# Nanobody replacements against a Helicobacter DUF493 protein

The target is a DUF493 domain-containing protein from Helicobacter, possibly one domain of it: MQEIEGKPQIDYPTQWEYRIIGKDKKELEEIVKGIFPSSYTLKDGNTSHGGKFVSIVVSTEVASEEERNELFAKLKNHPHISMVL

The starting nanobody, numbered sequentially like the target rather than by an antibody scheme: QVQLQESGGGLVQPGGSLRLSCAASGLTSNDYLMSWYRQAPGKERELVATTSDDPSKTQYADSVKGRFTISRDNAKNTVSLQMNSLKPEDTAVYYCNLARIVGIDLVEYWGQGTQVTVSS

Computed backbone of the complex, before any changes:
Amino acid sequence: MQEIEGKPQIDYPTQWEYRIIGKDKKELEEIVKGIFPSSYTLKDGNTSHGGKFVSIVVSTEVASEEERNELFAKLKNHPHISMVL
Amino acid sequence: QVQLQESGGGLVQPGGSLRLSCAASGLTSNDYLMSWYRQAPGKERELVATTSDDPSKTQYADSVKGRFTISRDNAKNTVSLQMNSLKPEDTAVYYCNLARIVGIDLVEYWGQGTQVTVSS
């Protein structure tokens, strides 16, 4: 494995978490089901005051940096995901 | 600690304009949502507009589309709401809201609210 010198190494495969915000919990779950090809787990975050935004945390095993970044990009680019970290 | 300071409310005639502003302090990144909510007398608080660091994700309530514009200045951590073509139905207390993820939860911050009154 070769990385740019001076960066921390991440050994793959590894568990990775994505934190996402949207407007509807069921819709977020459906989006995740469509994006993540392998098994994943979900944790419910909270709902914002007034119930207009919800957060969930998706955890999955990623086999590579490429897969980790691809999943992030698919989430970030989805129009019904307000934010992903 | 994150703190929000609202300004720009007041009394205006129907058809007029106002610009609300909300300045946020205590932030270390741009990874947050900023929103305006409003609450009219006897009604539940409703979302008016929201935006993130990605302006393509800006959203408006149907009742204000085409009349209100939310904008965000990340260098100043300020969100503004330009309100044009104001109607008596827009009369409410307007609240600035900031939401970000800490750990697994949304953490929200609210301003004190600013009164907007549209009266003929």

Every structure and effect described here is a computed prediction, and nothing has been measured in the lab.

## L106F

L106F, in CDR3, ranks worse than the starting design, which serves as the template. The leucine lies against target I21, S48, F53, V54 and S55, while its backbone hydrogen-bonds to target N46. The mutant cannot be placed reliably, but a rigid phenyl ring may be too bulky for this site.

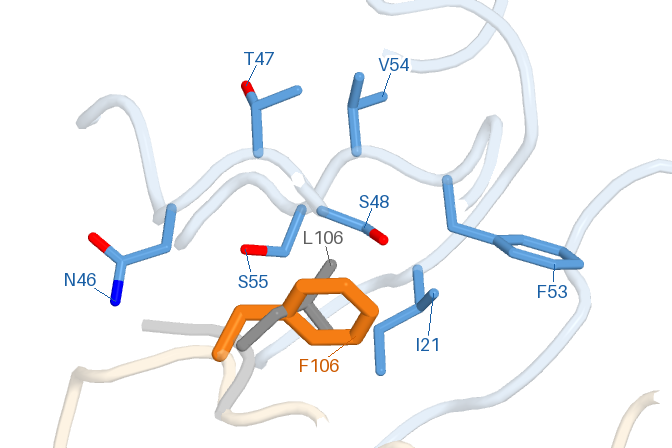
L106F near target I21, N46, S48 and F53, with the old side chain gray, the new one orange and target residues blue. Dashes in these pictures mark polar contacts in a single prediction; some don't hold up in repeat predictions, and the text doesn't count them.

## I104L

The CDR3 replacement I104L is predicted to diminish binding. The isoleucine rests against target V57 and makes a backbone hydrogen bond to target S55. Leucine is similarly hydrophobic but branches farther from the backbone, so shape may matter here, although the mutant's placement is too uncertain to tell.

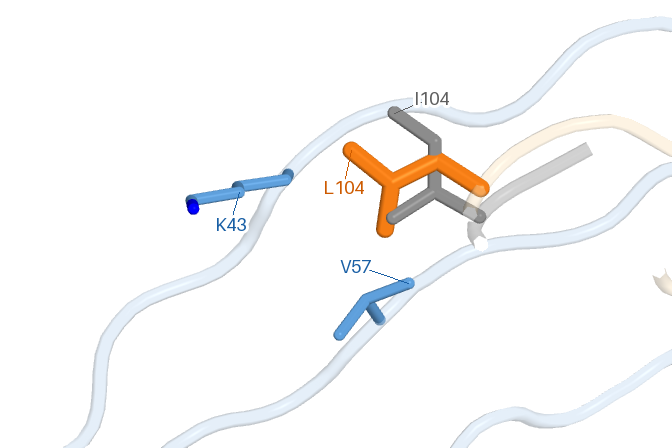
I104L with target K43 and V57.

## K57R

In CDR2, K57R is expected to hurt. The lysine hydrogen-bonds to the backbone of target K76, H78 and I81 and lies alongside target S82. The mutant has no dependable pose. Arginine keeps the charge, but its broad, flat tip may not fit among backbone oxygens that suit a compact ammonium group.

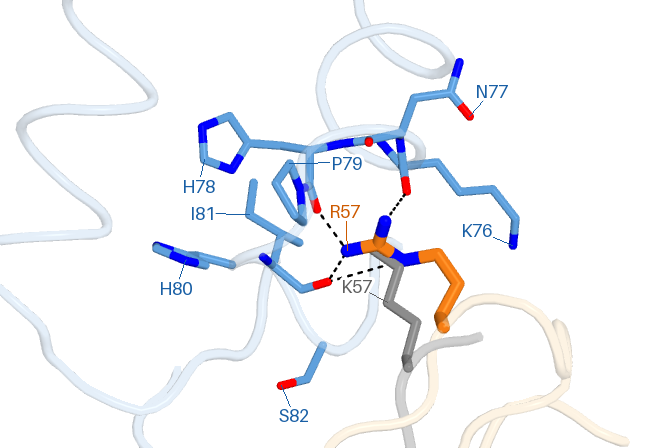
K57R beside target K76, H78, I81 and S82.

## K57N

K57N also ranks below the template, and its binding mode is unresolved. Asparagine can donate hydrogen bonds, but it is neutral and much shorter than lysine, so it probably cannot reach the same stretch of target backbone.

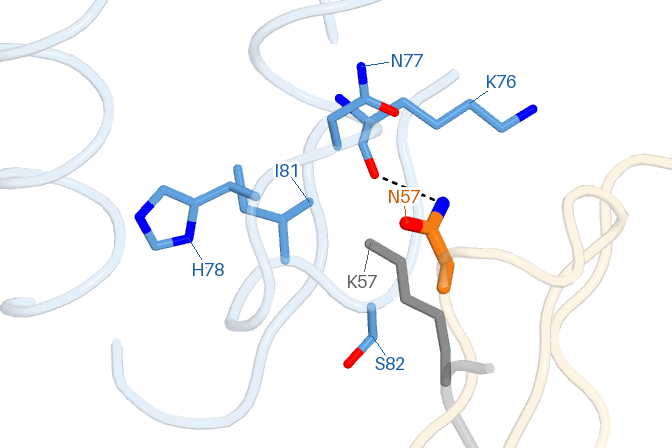
K57N with target K76, H78, I81 and S82.

## L106Y

L106Y is predicted to destabilize the complex. No trustworthy pose emerges to compare with the leucine's fit against target I21 and F53. Tyrosine and phenylalanine fare alike, which suggests that the ring is the difficulty, more than the hydroxyl.

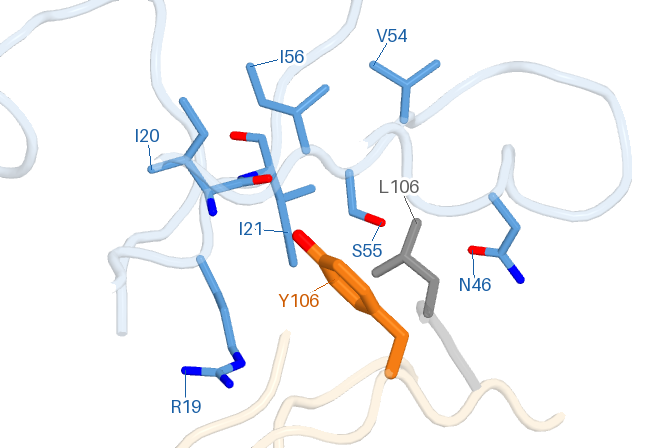
L106Y laid onto the template's pose, near target I21, N46, V54 and S55.

## D105A

The CDR3 mutant D105A is predicted to be harmful. The aspartate sits against target N46, and alanine removes the carboxylate along with its capacity for hydrogen bonding. A polar group may help hold the two loops together, though the mutant's position is too doubtful to confirm this.

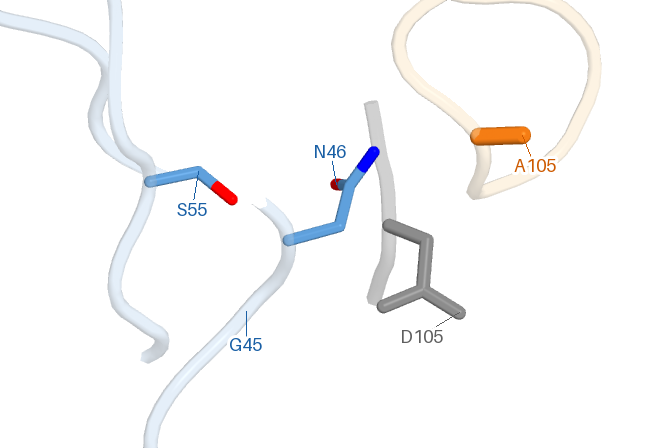
D105A near target G45, N46 and S55.

## K57Y

With K57Y, the nanobody ranks worse and cannot be positioned with confidence. A neutral ring with a hydroxyl is an unlikely substitute for lysine's bonds to the backbone of target K76, H78 and I81. All the replacements tried here point to a need for lysine's combination of reach, charge and compact tip.

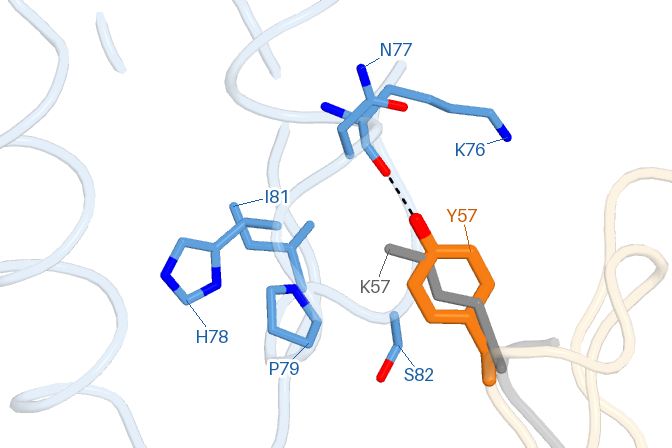
K57Y beside target K76, H78, P79 and I81.

## D53N

D53N, in CDR2, is predicted to boost binding greatly. The aspartate has no consistent partner on the target, whereas the asparagine settles against target M83. A neutral amide is plausibly easier to hold beside a hydrophobic methionine than a carboxylate, which is costly to strip of water.

The interface shifts elsewhere too. Binder S52 now meets target M83, and binder Y37 lies against target G51 and hydrogen-bonds to the backbone of target K52. Meanwhile, the backbone bonds from binder I104 to target S55 and from binder L106 to target N46 disappear. The gain may therefore reflect a broader reseating. This mutant becomes the template.

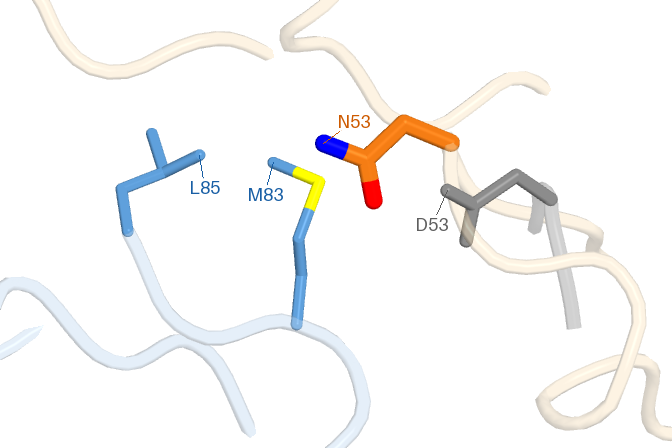
D53N with target M83 and L85.

## L33F

The CDR1 replacement L33F ranks far below the new template. The leucine nestles among target I21, F53, S82 and M83, a largely hydrophobic patch. The mutant gives no reliable pose, but crowding by the larger ring is a reasonable guess.

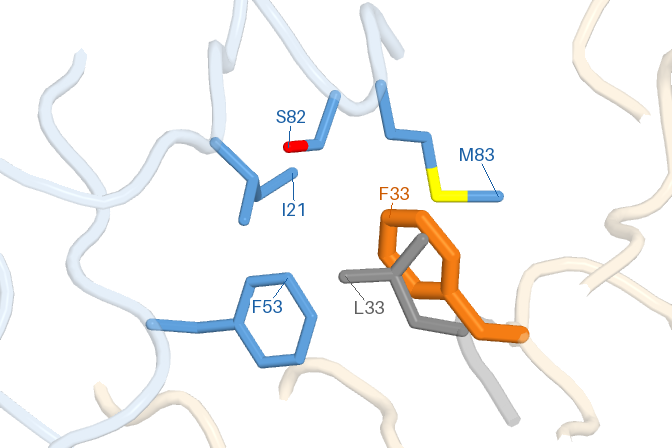
L33F among target I21, F53, S82 and M83.

## Y32I

Y32I, also in CDR1, is expected to hurt badly. The tyrosine only grazes target M83, and the mutant's placement is uncertain. So faint a contact does not explain the size of the loss; the ring may instead support the nanobody's own loops.

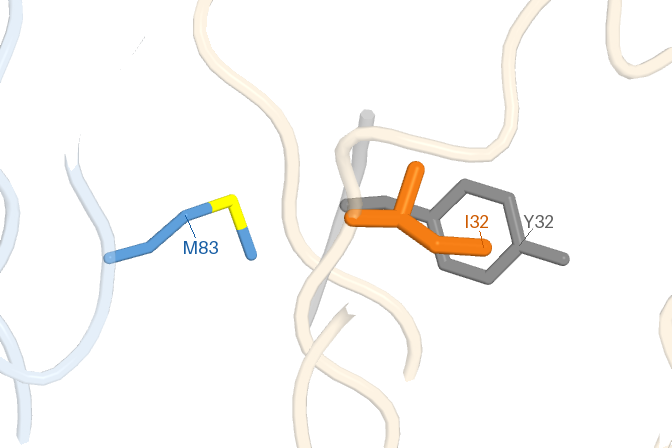
Y32I near target M83.

## Q59W

In CDR2, Q59W is predicted to stabilize the complex. The glutamine hydrogen-bonds to target K23, and the tryptophan lies against that lysine instead. An indole can cover a lysine's hydrocarbon stem and interact favorably with its charge, which may be worth more than an exposed hydrogen bond. Q59W joins D53N in the template.

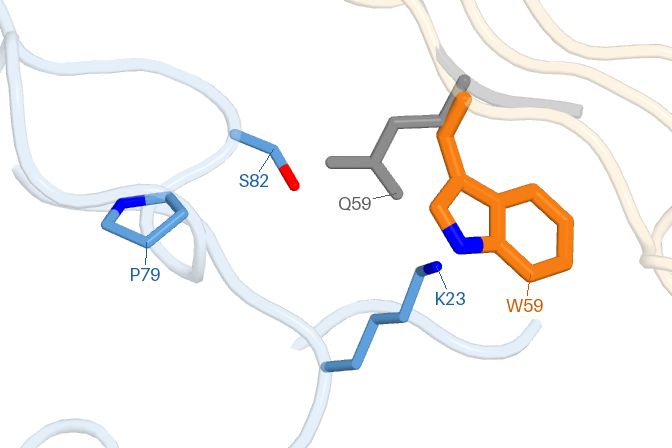
Q59W with target K23, P79 and S82.

## I104S

I104S is predicted to be harmful. In this template the isoleucine contacts target G45 and V57, while the serine only brushes target G45 and S55. Binder S52 also loses touch with target M83. Serine gives up hydrophobic surface, and since leucine ranks worse as well, the site seems to favor isoleucine's shape along with its nonpolar character.

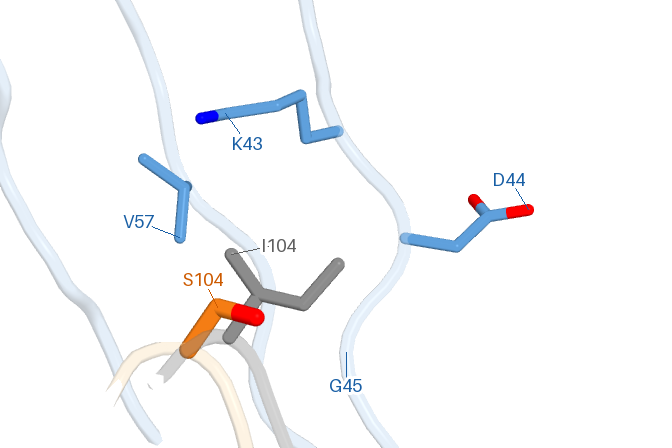
I104S beside target K43, D44, G45 and V57.

## Y32E

The Y32E mutant ranks much worse, although glutamate skims target M83 just as tyrosine does. Hydrogen bonds return between the backbone of binder I104 and target S55, and between binder E108 and the backbone of target H49. However, binder Y37 loses its hold on target G51 and K52, and binder S52 leaves target M83.

These shifts reverse much of the rearrangement seen with D53N. As both isoleucine and glutamate fare poorly, Y32 probably matters indirectly, by helping to set how the nanobody sits.

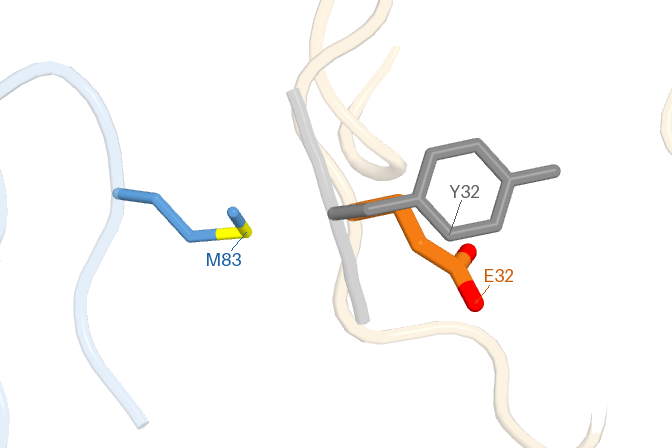
Y32E near target M83.

## S52G

S52G, in CDR2, is predicted to diminish binding sharply. The serine touches target M83, while the glycine makes no lasting contact with the target. Removing the side chain also frees the backbone, so a looser CDR2 may add to the cost.

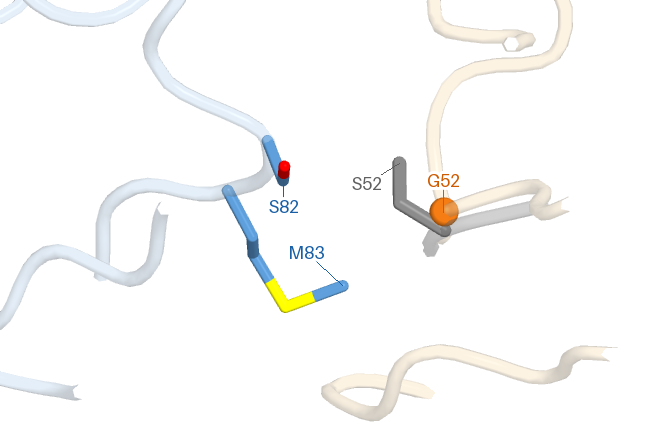
S52G with target S82 and M83.

## E108H

The CDR3 replacement E108H is expected to hurt considerably. The glutamate hydrogen-bonds to target S48, and the mutant has no credible pose from which to read new contacts. A rigid imidazole may be awkward to fit against this target loop, even though it can form hydrogen bonds.

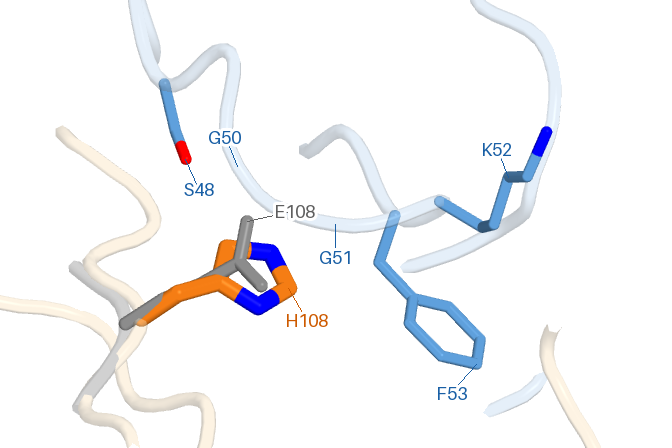
E108H laid onto the template's pose, near target S48, G50, G51 and F53.

## E108N

E108N is predicted to be helpful. In place of glutamate's bond to target S48, the asparagine hydrogen-bonds to the backbone of target S48 and G50 and fits against target H49 and G50. Its own backbone pairs with that of target S48 and also bonds to target H49. Binder L106 gains a backbone pairing with target S48, although binder S52 loses its contact with target M83.

A short amide that both donates and accepts hydrogen bonds suits the exposed backbone of a glycine-rich loop. It probably lets the chains approach more closely than the longer glutamate or bulkier histidine allows. E108N is carried into the template.

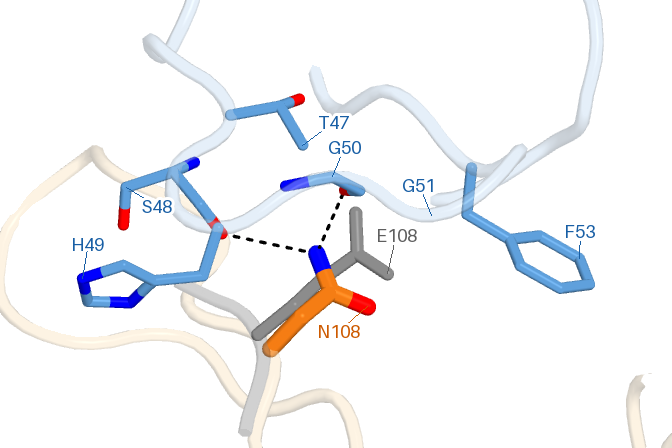
E108N along target S48, H49, G50 and G51.

## L106Y with D53N, Q59W and E108N

On this template, L106Y is predicted to destabilize the complex severely. The leucine now rests against target I21, F53 and V54, with its backbone paired to those of target N46 and S48. The mutant's pose is again unreliable. Making room for a ring would plausibly pry those backbones apart, consistent with both earlier aromatic replacements here.

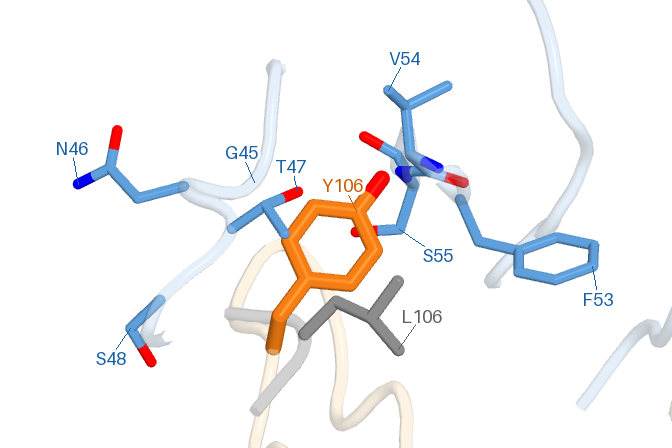
L106Y laid onto the template's pose, near target N46, S48, F53 and V54.

## D54N

D54N, in CDR2, ranks worse than the template. The aspartate forms a salt bridge with target K76, whereas the asparagine finds no regular partner. Binder P55 comes against target K76, but binder N53 loses target M83. The chemical change is the same as in D53N, yet here the charge has a partner, which likely explains the opposite result. The template keeps D54.

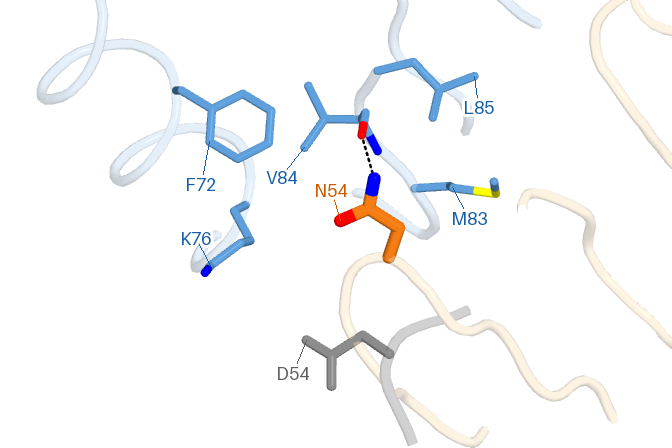
D54N with target F72, K76 and M83.

## The final design

The best design carries D53N, Q59W and E108N, ranks far better than the start and has a confidently predicted interface.

Its sequence is: QVQLQESGGGLVQPGGSLRLSCAASGLTSNDYLMSWYRQAPGKERELVATTSNDPSKTWYADSVKGRFTISRDNAKNTVSLQMNSLKPEDTAVYYCNLARIVGIDLVNYWGQGTQVTVSS

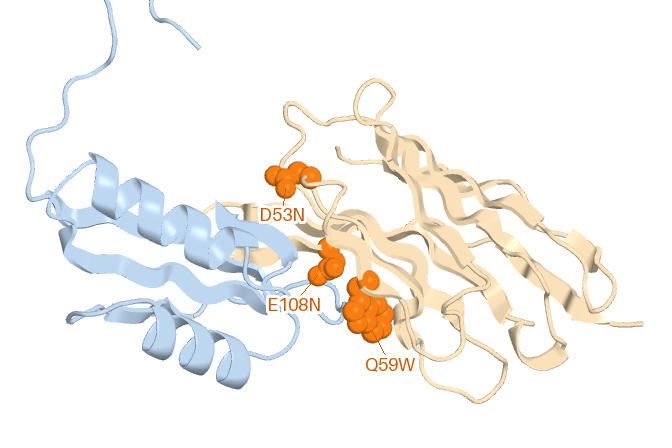
The whole final complex, with the target pale blue, the binder pale orange and the side chains that differ from the start as orange spheres.

## What this target wants from a binder

The predictions favor moderately sized aliphatic side chains against the hydrophobic surface around target I21 and F53. Binder L33 and L106 fill this role, and the aromatic rings tried at either position rank worse. Beside target V57, binder I104 is preferred to both leucine and serine. Binder D31, L47, T50 and I101 also line the modelled interface, but their preferences are untested.

Along the target loop from N46 to K52, the models favor close hydrogen bonding to the backbone. Asparagine at binder position 108 does this better than glutamate or histidine, and D105 is preferred to alanine. The backbone of binder L106 and the framework residues Y37 and W110 add further bonds to this loop.

In CDR2, charge is favored where it has a partner: binder K57 reaches the backbone of target K76, H78 and I81, and binder D54 pairs with the K76 side chain. Next to target M83, neutral N53 is preferred to aspartate, while W59 offers an aromatic face to target K23. Binder S52, which ends up bonded to the backbone of target S82, is worth keeping, as is Y32 despite its scant contact.

Overall, the predictions argue against extra bulk on the hydrophobic patch, an unpaired acid beside target M83, substitutes for binder K57, and the removal of side chains that may hold the binding loops in shape.